Side chains at the interface of a minibinder and a LuxR family protein

The starting design is a 72-residue minibinder, two helices followed by a tail, set against a LuxR family regulatory protein from Marinobacterium. Nothing here has been assayed: the structures and all effects on binding are a model's predictions.

Target sequence: MRLLIQAERSDLQQRWQDALLQADVEIAVVPCGTPPQQDDLVLVHWSALSGEQRNALLACAKTSRLILLVDHPLLDEGEALLAQGIYGYANTFIQVSLLPDVVSTVAHGDLWIWPELMQRLLKRLLQRPATPQPDITEWGLSQREQEVLAELGAGRSNKLIARKLDITERTVKAHVSSILEKVGVHDRVELILKLRGAQPPQ

Starting design: SLEAKRQAHLKFNRQMLELIRELAESYRRYGHDPGSWKKLREDKERIEREMEEAWEALVEATGGGDFSFMFD

Predicted complex (target, then binder):
């Protein structure tokens, strides 16, 4: 497991490297904006990144574990970033004795954030309404239509569905049209929304 | 002491992550069937109580919730 240190200031690079000498991770100091590989951990001076660099890094949040160190942490910013899949949100000047715990926590797949933010997160999760899943058996779908529906619900294209089910794209389109009619929706977007049954957060 | 406050914070973090995991499991198990929503509500009430207990323990262990020990 590799930890990428991304900071422009050499004093921050040295401070973080020294704090992590005994950590059970392979440390690489790389320029800000260096794309992480899958399963990399990233410890980054977030405040020093451009908006373009921030967007590019967040695009990797599902495949890499991002630990964002910010000069002026804010609860609303931290919450928004957590919703985008980051693993850590802390002050740039966090006590160096805590950095091994931050890295170890994130390396195990856990979040490292402020106690108030953690409590706020759980309170919001406790308030989410339950959403009943629709009973698709009431739509009268054929067995093949049910197979196509499952692939549509997974977000697959008609081309990928055709390949997976060993049928033509023309046949998939025919099944999609039949599904839309039987479900009573106008298009694929409406179908997917109906399958998910999700309410927006309050 | 600084070490005691650090250990209290780590314990709180682990407790909260476990509660989040338990809540996600309760939603997975009971959230899609209205006939099971009583069980989901019971889990939520327990989880909320445990969250409040963990918070109170952290506040006591850190002298009223002073987290300044986390910064240089």
């Amino acid at each position: 497991m590799r930890l990428l240190i991304q900071a422009e200031r050499s004093d921050l690079q040295q401070r973080w490297q020294d704090a992590l000498l005994q950590a059970d991770v392979e440390i690489a100091v790389v320029p800000c904006g260096t794309p992480p590989q899958q399963d990399d951990l990233v410890l980054v001076h977030w405040s020093a990144l451009s908006g373009e660099q921030r967007n590019a890094l967040l695009a990797c949040a599902k495949t890499s574990r991002l630990i964002l160190l910010v000069d002026h942490p804010l609860l609303d910013e931290g919450e928004a970033l957590l919703a985008q899949g980051i693993y850590g949100y802390a002050n740039t000047f966090i006590q160096v004795s805590l950095l091994p715990d931050v890295v170890s926590t994130v390396a195990h797949g856990d979040l490292w954030i402020w106690p108030e933010l953690m409590q706020r997160l759980l309170k919001r999760l406790l308030q989410r309404p339950a959403t009943p899943q629709p009973d698709i058996t009431e739509w009268g779908l054929s067995q093949r239509e049910q197979e196509v529906l499952a692939e549509l619900g997974a977000g697959r294209s008609n081309k990928l569905i055709a390949r997976k089910l060993d049928i033509t794209e023309r046949t998939v389109k025919a099944h999609v049209s039949s599904i839309l009619e039987k479900v009573g929706v106008h298009d694929r977007v409406e179908l997917i929304l109906k399958l998910r049954g999700a309410q927006p957060p309050q | 002491s600084l070490e005691a406050k650090r250990q209290a914070h780590l314990k709180f973090n682990r407790q909260m992550l476990e509660l989040i995991r338990e809540l996600a499991e309760s939603y997975r198990r009971y959230g899609h069937d209205p006939g099971s929503w009583k069980k989901l509500r019971e889990d939520k009430e327990r989880i909320e109580r445990e969250m409040e207990e963990a918070w109170e323990a952290l506040v006591e262990a850190t002298g009223g919730g002073d987290f300044s020990f986390m910064f240089d």

Target residues are always marked as such; all others belong to the binder. Helix 1 runs from target L98 and D101, past target W112 and P115, and along the helix bearing target M118, L122, L125 and L126. Helix 2 covers that same helix with I47, M51, W55 and L58. Around the binder's turn, Y27, H32, P34 and W37 meet the target loop from R128 to Q133. At the opposite end, the tail forms backbone hydrogen bonds with target F93 and Q95. Each candidate is compared with its parent, the best design up to that point.

1. The mutations are N to D at position 13 and M to W at position 16, both in helix 1. Computed binding drops sharply, and the parent stays. In the parent, N13 hydrogen-bonds to the backbone of target L111, while M16 lies against target M118, Q119 and L122. The candidate cannot be placed reliably, so there are no new contacts to read. A bulky tryptophan may not fit where flexible methionine does, but the two effects cannot be separated.

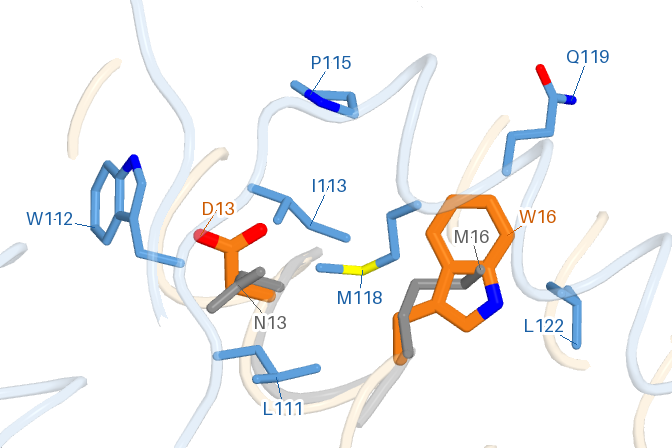
N to D at position 13 and M to W at position 16, with old side chains gray, new ones orange, and target residues including L111, M118, Q119 and L122 blue. Here and below, any dashes link polar atoms that lie close in one sampled model; the text goes by what most predictions agree on, which may be fewer bonds.

2. This candidate takes H to Q at position 32, in the turn, and F to Y at position 67, in the tail. The modelled interface is about as good as before, and neither is kept. H32 rests on target Q133, whereas glutamine only grazes target T131 to Q133. Tyrosine gives up the packing of F67 on target P115 and E116, suggesting that this contact is dispensable.

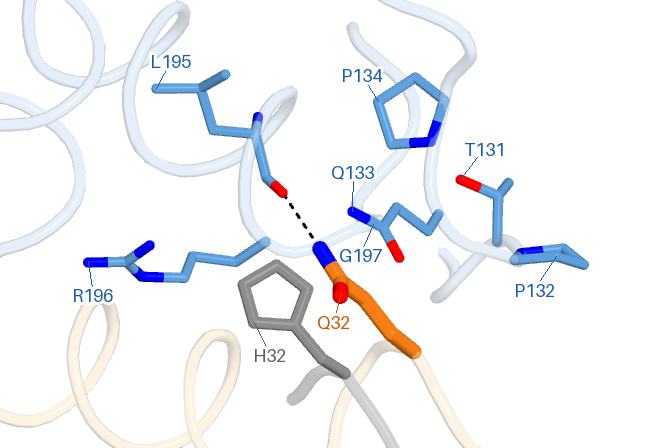
H to Q at position 32, near target T131, P132 and Q133.

3. With F to R at position 12, in helix 1, and F to K at position 69, in the tail, computed binding goes down and the parent stands. F12 covers target P115 and M118, while F69 merely brushes target Q95; neither replacement holds a contact. The tail's contacts also rearrange, M16 leaves target L122, and R21 gains a salt bridge to target D110. Losing nonpolar cover at position 12 is a plausible cause, though not an isolated one.

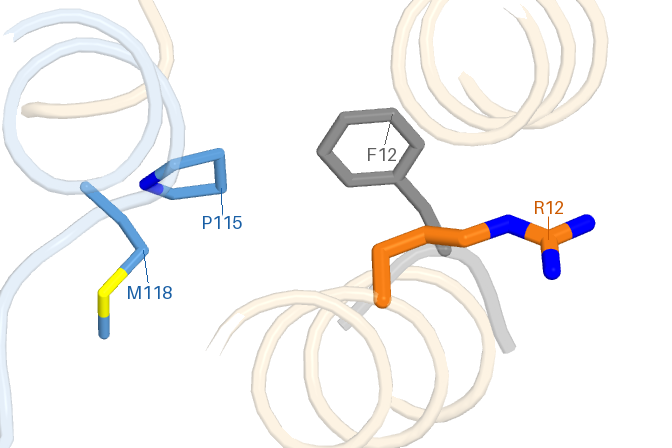
F to R at position 12, beside target P115 and M118.

4. The tail receives F to V at position 71. The modelled interface improves, and this candidate becomes the parent. Phenylalanine touches target N91 and W114; valine touches target N91 and F93, and neighbouring M70 now reaches target P115. The smaller, branched side chain may let the tail settle more comfortably.

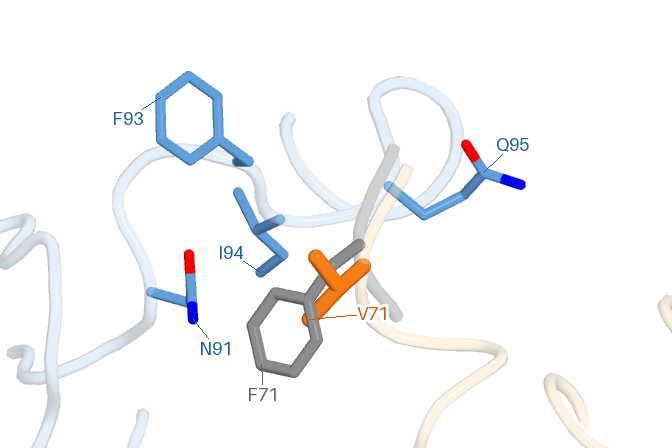
F to V at position 71, with the old binder laid onto the new pose, beside target N91, F93, I94 and Q95.

5. Helix 1 receives H to L at position 9. Computed binding goes up, and the mutation is carried forward. Leucine keeps histidine's contacts with target W112 and P115 and adds target L98. These surroundings are largely nonpolar, so a hydrocarbon side chain probably suits them better than a ring whose nitrogens need hydrogen-bond partners.

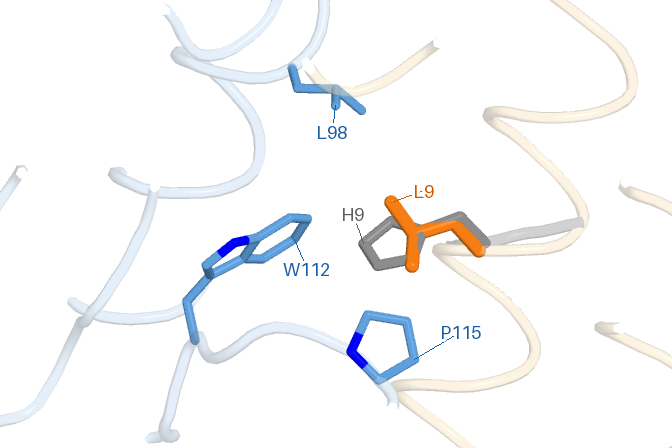
H to L at position 9, among target L98, W112 and P115.

6. Next come L to N at position 17, in helix 1, and E to R at position 50, in helix 2. The modelled interface improves, so both enter the parent. L17 lies against target D110 and M118; asparagine lies against target D110 and L111 and hydrogen-bonds to the latter's backbone. N13 regains its own bond to that backbone and touches target W112, although I20 leaves target L122. Position 50 has no lasting contact in either form. The added hydrogen bonds are the likelier explanation, but neither mutation is tested alone.

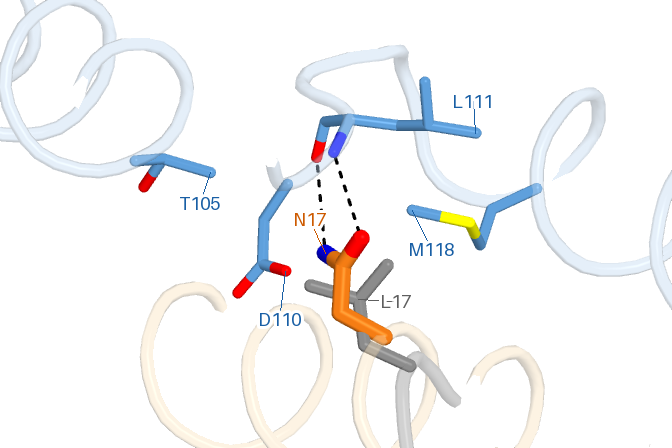
L to N at position 17, near target T105, D110, L111 and M118.

7. Here N to D at position 13 appears by itself. Computed binding holds about level, and N13 stays. Aspartate still touches target W112 but loses the bond to the backbone of target L111, as expected of a side chain with no hydrogen to donate. This tolerance casts suspicion on the tryptophan in candidate 1, though N17 is now present and may cushion the loss.

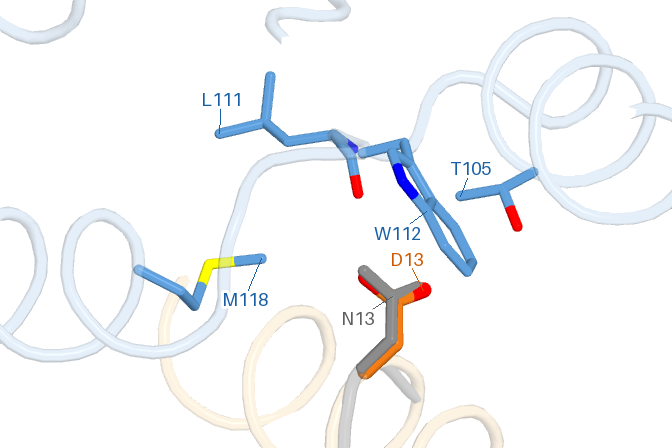
N to D at position 13, near target T105, L111, W112 and M118.

8. Changing V to K at position 59, in helix 2, leaves the modelled interface much the same, and the parent is retained. Neither residue has a persistent target contact, which may be why a charge is tolerated. Elsewhere, N17 stops packing against target L111 at no evident cost.

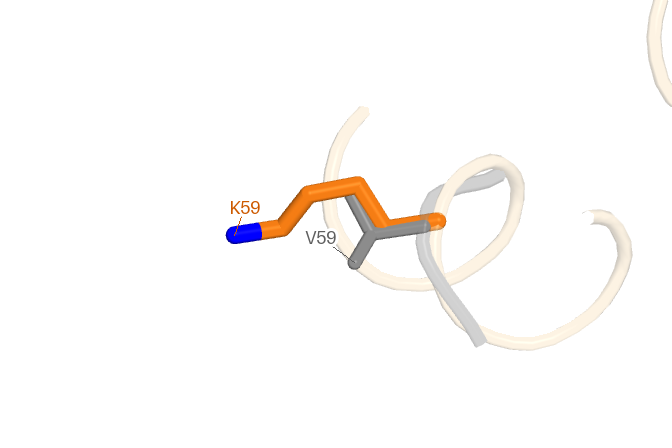
V to K at position 59, with no target residue close enough to draw.

9. The mutation is L to V at position 10, in helix 1. Computed binding hardly moves, so leucine remains. Both side chains reach target D101 and W112, and the shorter one apparently suffices. The distant backbone bond between H32 and target Q133 disappears without a clear penalty.

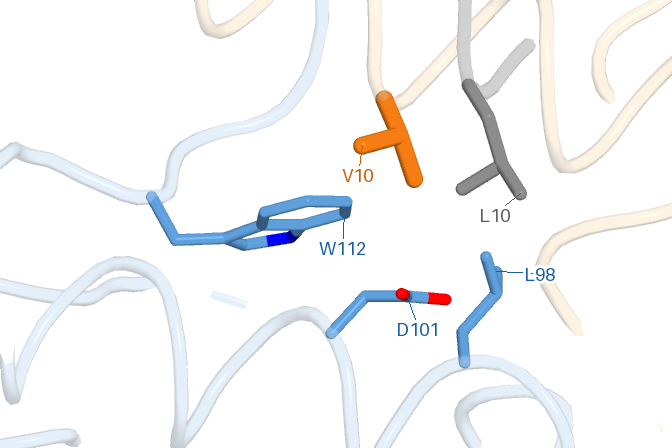
L to V at position 10, beside target L98, D101 and W112.

10. This candidate pairs H to L at position 32, in the turn, with K to D at position 44, in helix 2. The modelled interface deteriorates, and both are discarded. L32 only skims target Q133 and L195, losing the backbone bond H32 makes to target Q133. K44 hydrogen-bonds to the backbone of target L126 and R128; aspartate loses those bonds, though it still touches target L126 and forms a salt bridge with target R196. Y27 also loses its bond to target R128. Lysine suits the exposed carbonyls at a helix end, so its removal may matter most, but the leucine could contribute.

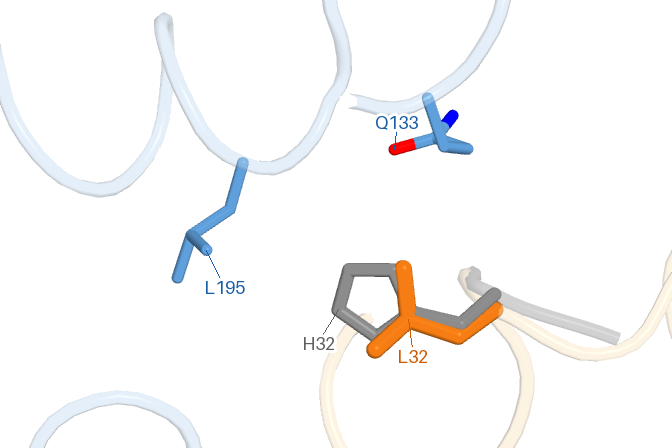
H to L at position 32, with the old binder laid onto the new pose, near target Q133 and L195.

11. With R to D at position 21, in helix 1, and D to Q at position 72, the tail's tip, computed binding is essentially unchanged. The parent stays. Position 21 trades a salt bridge with target D110 for a like charge beside it. Q72 replaces the salt bridge to target R15 with a hydrogen bond and preserves the bonds to target F93 and Q95. Neither charge pair seems essential, perhaps because water screens them.

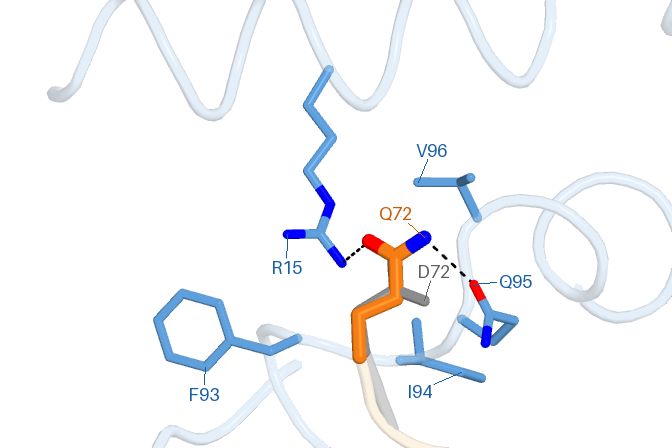
D to Q at position 72, near target R15, F93, Q95 and V96.

12. The tail now takes V to L at position 71. The modelled interface is no better or worse to speak of, and valine is kept. Leucine touches target N91 but not target F93. The gain in candidate 4 may therefore owe more to removing the aromatic ring than to touching target F93.

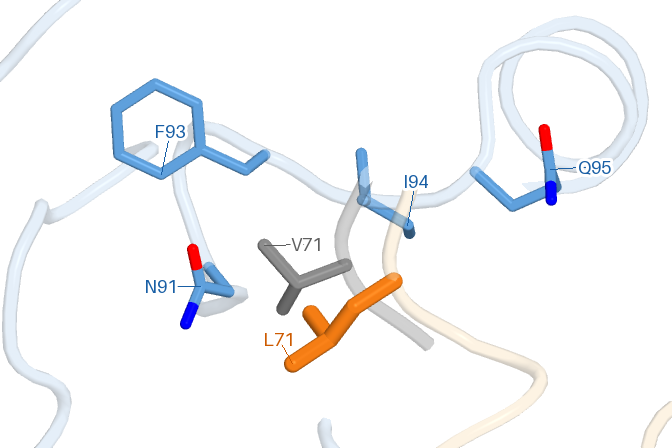
V to L at position 71, beside target N91, F93, I94 and Q95.

13. Helix 1 takes F to I at position 12. Computed binding goes down, so phenylalanine stays. Isoleucine reaches target P115 but not target M118, and M16 again loses target L122. Together with candidate 3, this suggests that being nonpolar is not enough here: the ring's size and reach probably matter.

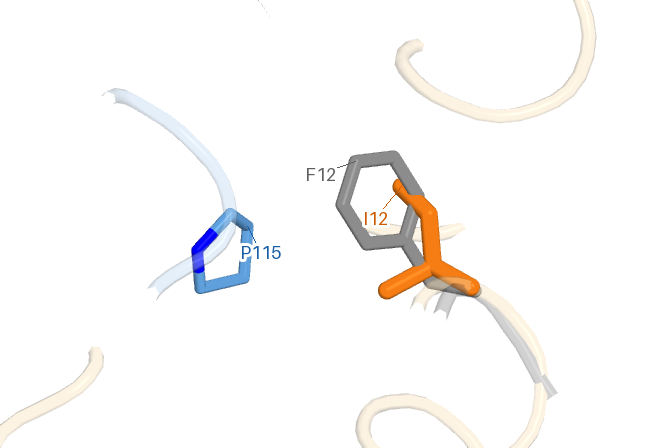
F to I at position 12, with the old binder laid onto the new pose, beside target P115.

14. After D to N at position 72, computed binding stays roughly where it is, and the mutation is not adopted. Asparagine loses the contacts with target R15 and Q95, salt bridge included, retaining only the backbone bond to target F93. That bond is common to every residue tried here, so the main chain may count for more than the side chain.

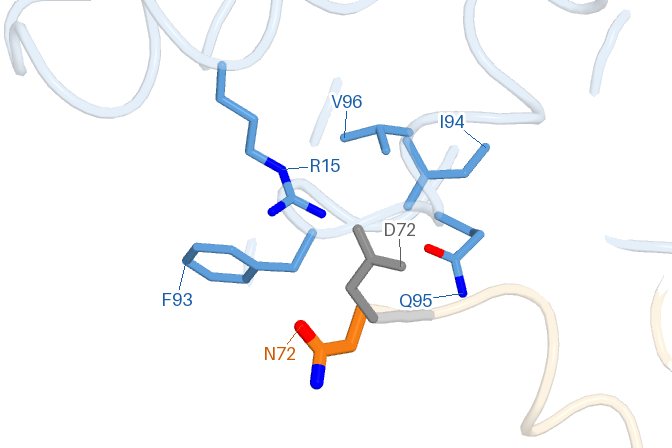
D to N at position 72, near target R15, F93 and Q95.

15. The mutations are D to S at position 33, in the turn, and G to A at position 35, early in helix 2. They make little difference to the modelled interface and are left behind. Neither position engages the target steadily, before or after. Alanine generally favors a helix more than glycine does, but no benefit shows in this pair.

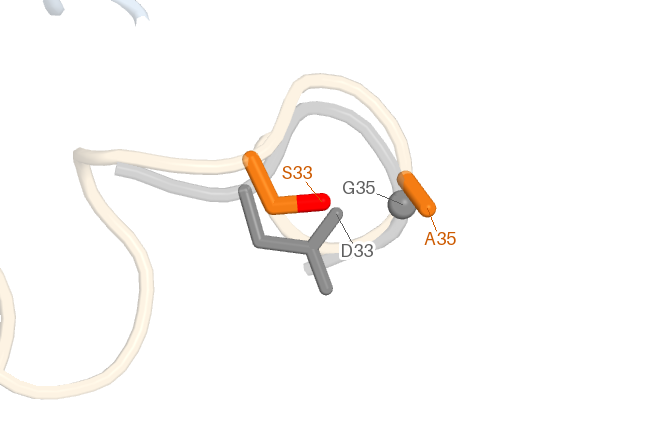
D to S at position 33 and G to A at position 35, with no target residue close enough to draw.

16. This candidate combines L to M at position 23, in helix 1, with W to I at position 55, in helix 2. Computed binding is about the same, and the parent stands. Methionine covers target L125 and L126 as leucine does. Isoleucine keeps target Q119 but loses tryptophan's contacts with target P115 and E116. Meanwhile I20 gains target L121 and L122, which may compensate, and the Y27 hydrogen bond moves from target R128 to target P129.

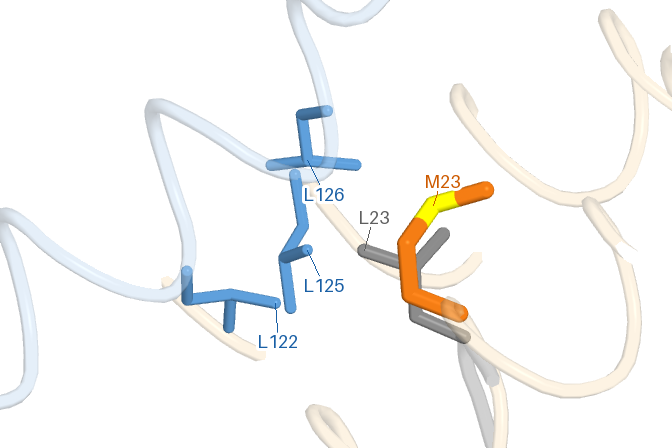
L to M at position 23, beside target L122, L125 and L126.

The best design overall is candidate 6, whose computed binding is far above the start's and whose interface is predicted with confidence. It carries H to L at position 9, L to N at position 17, E to R at position 50 and F to V at position 71.

Final design: SLEAKRQALLKFNRQMNELIRELAESYRRYGHDPGSWKKLREDKERIERRMEEAWEALVEATGGGDFSFMVD

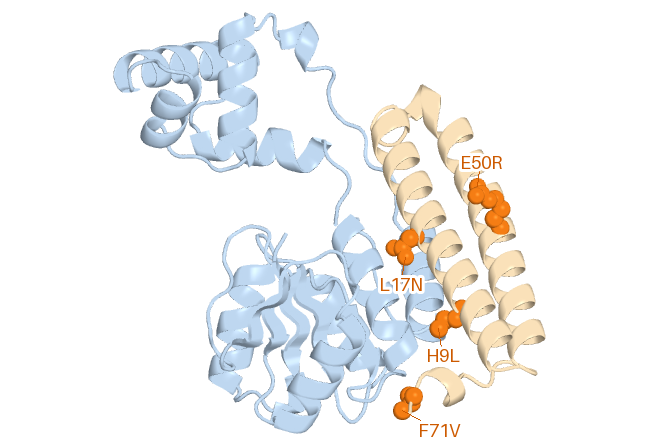
The whole final complex, with the target pale blue, the binder pale orange and the side chains that differ from the start as orange spheres.

For this target, the predictions favor nonpolar cover around target W112, P115 and M118: leucine at position 9, phenylalanine at 12 and probably a flexible methionine at 16. In the tail they prefer valine or leucine to phenylalanine at 71. Where target backbone is exposed, they appear to favor hydrogen-bond donors, asparagine at 17 and lysine at 44, although both inferences rest on paired mutations. The salt bridges at 21 and 72 seem optional, and positions 10, 33, 35 and 59 tolerate the changes tried. The predictions argue against giving up the ring at 12 and, less certainly, against tryptophan at 16 or an acidic residue at 44.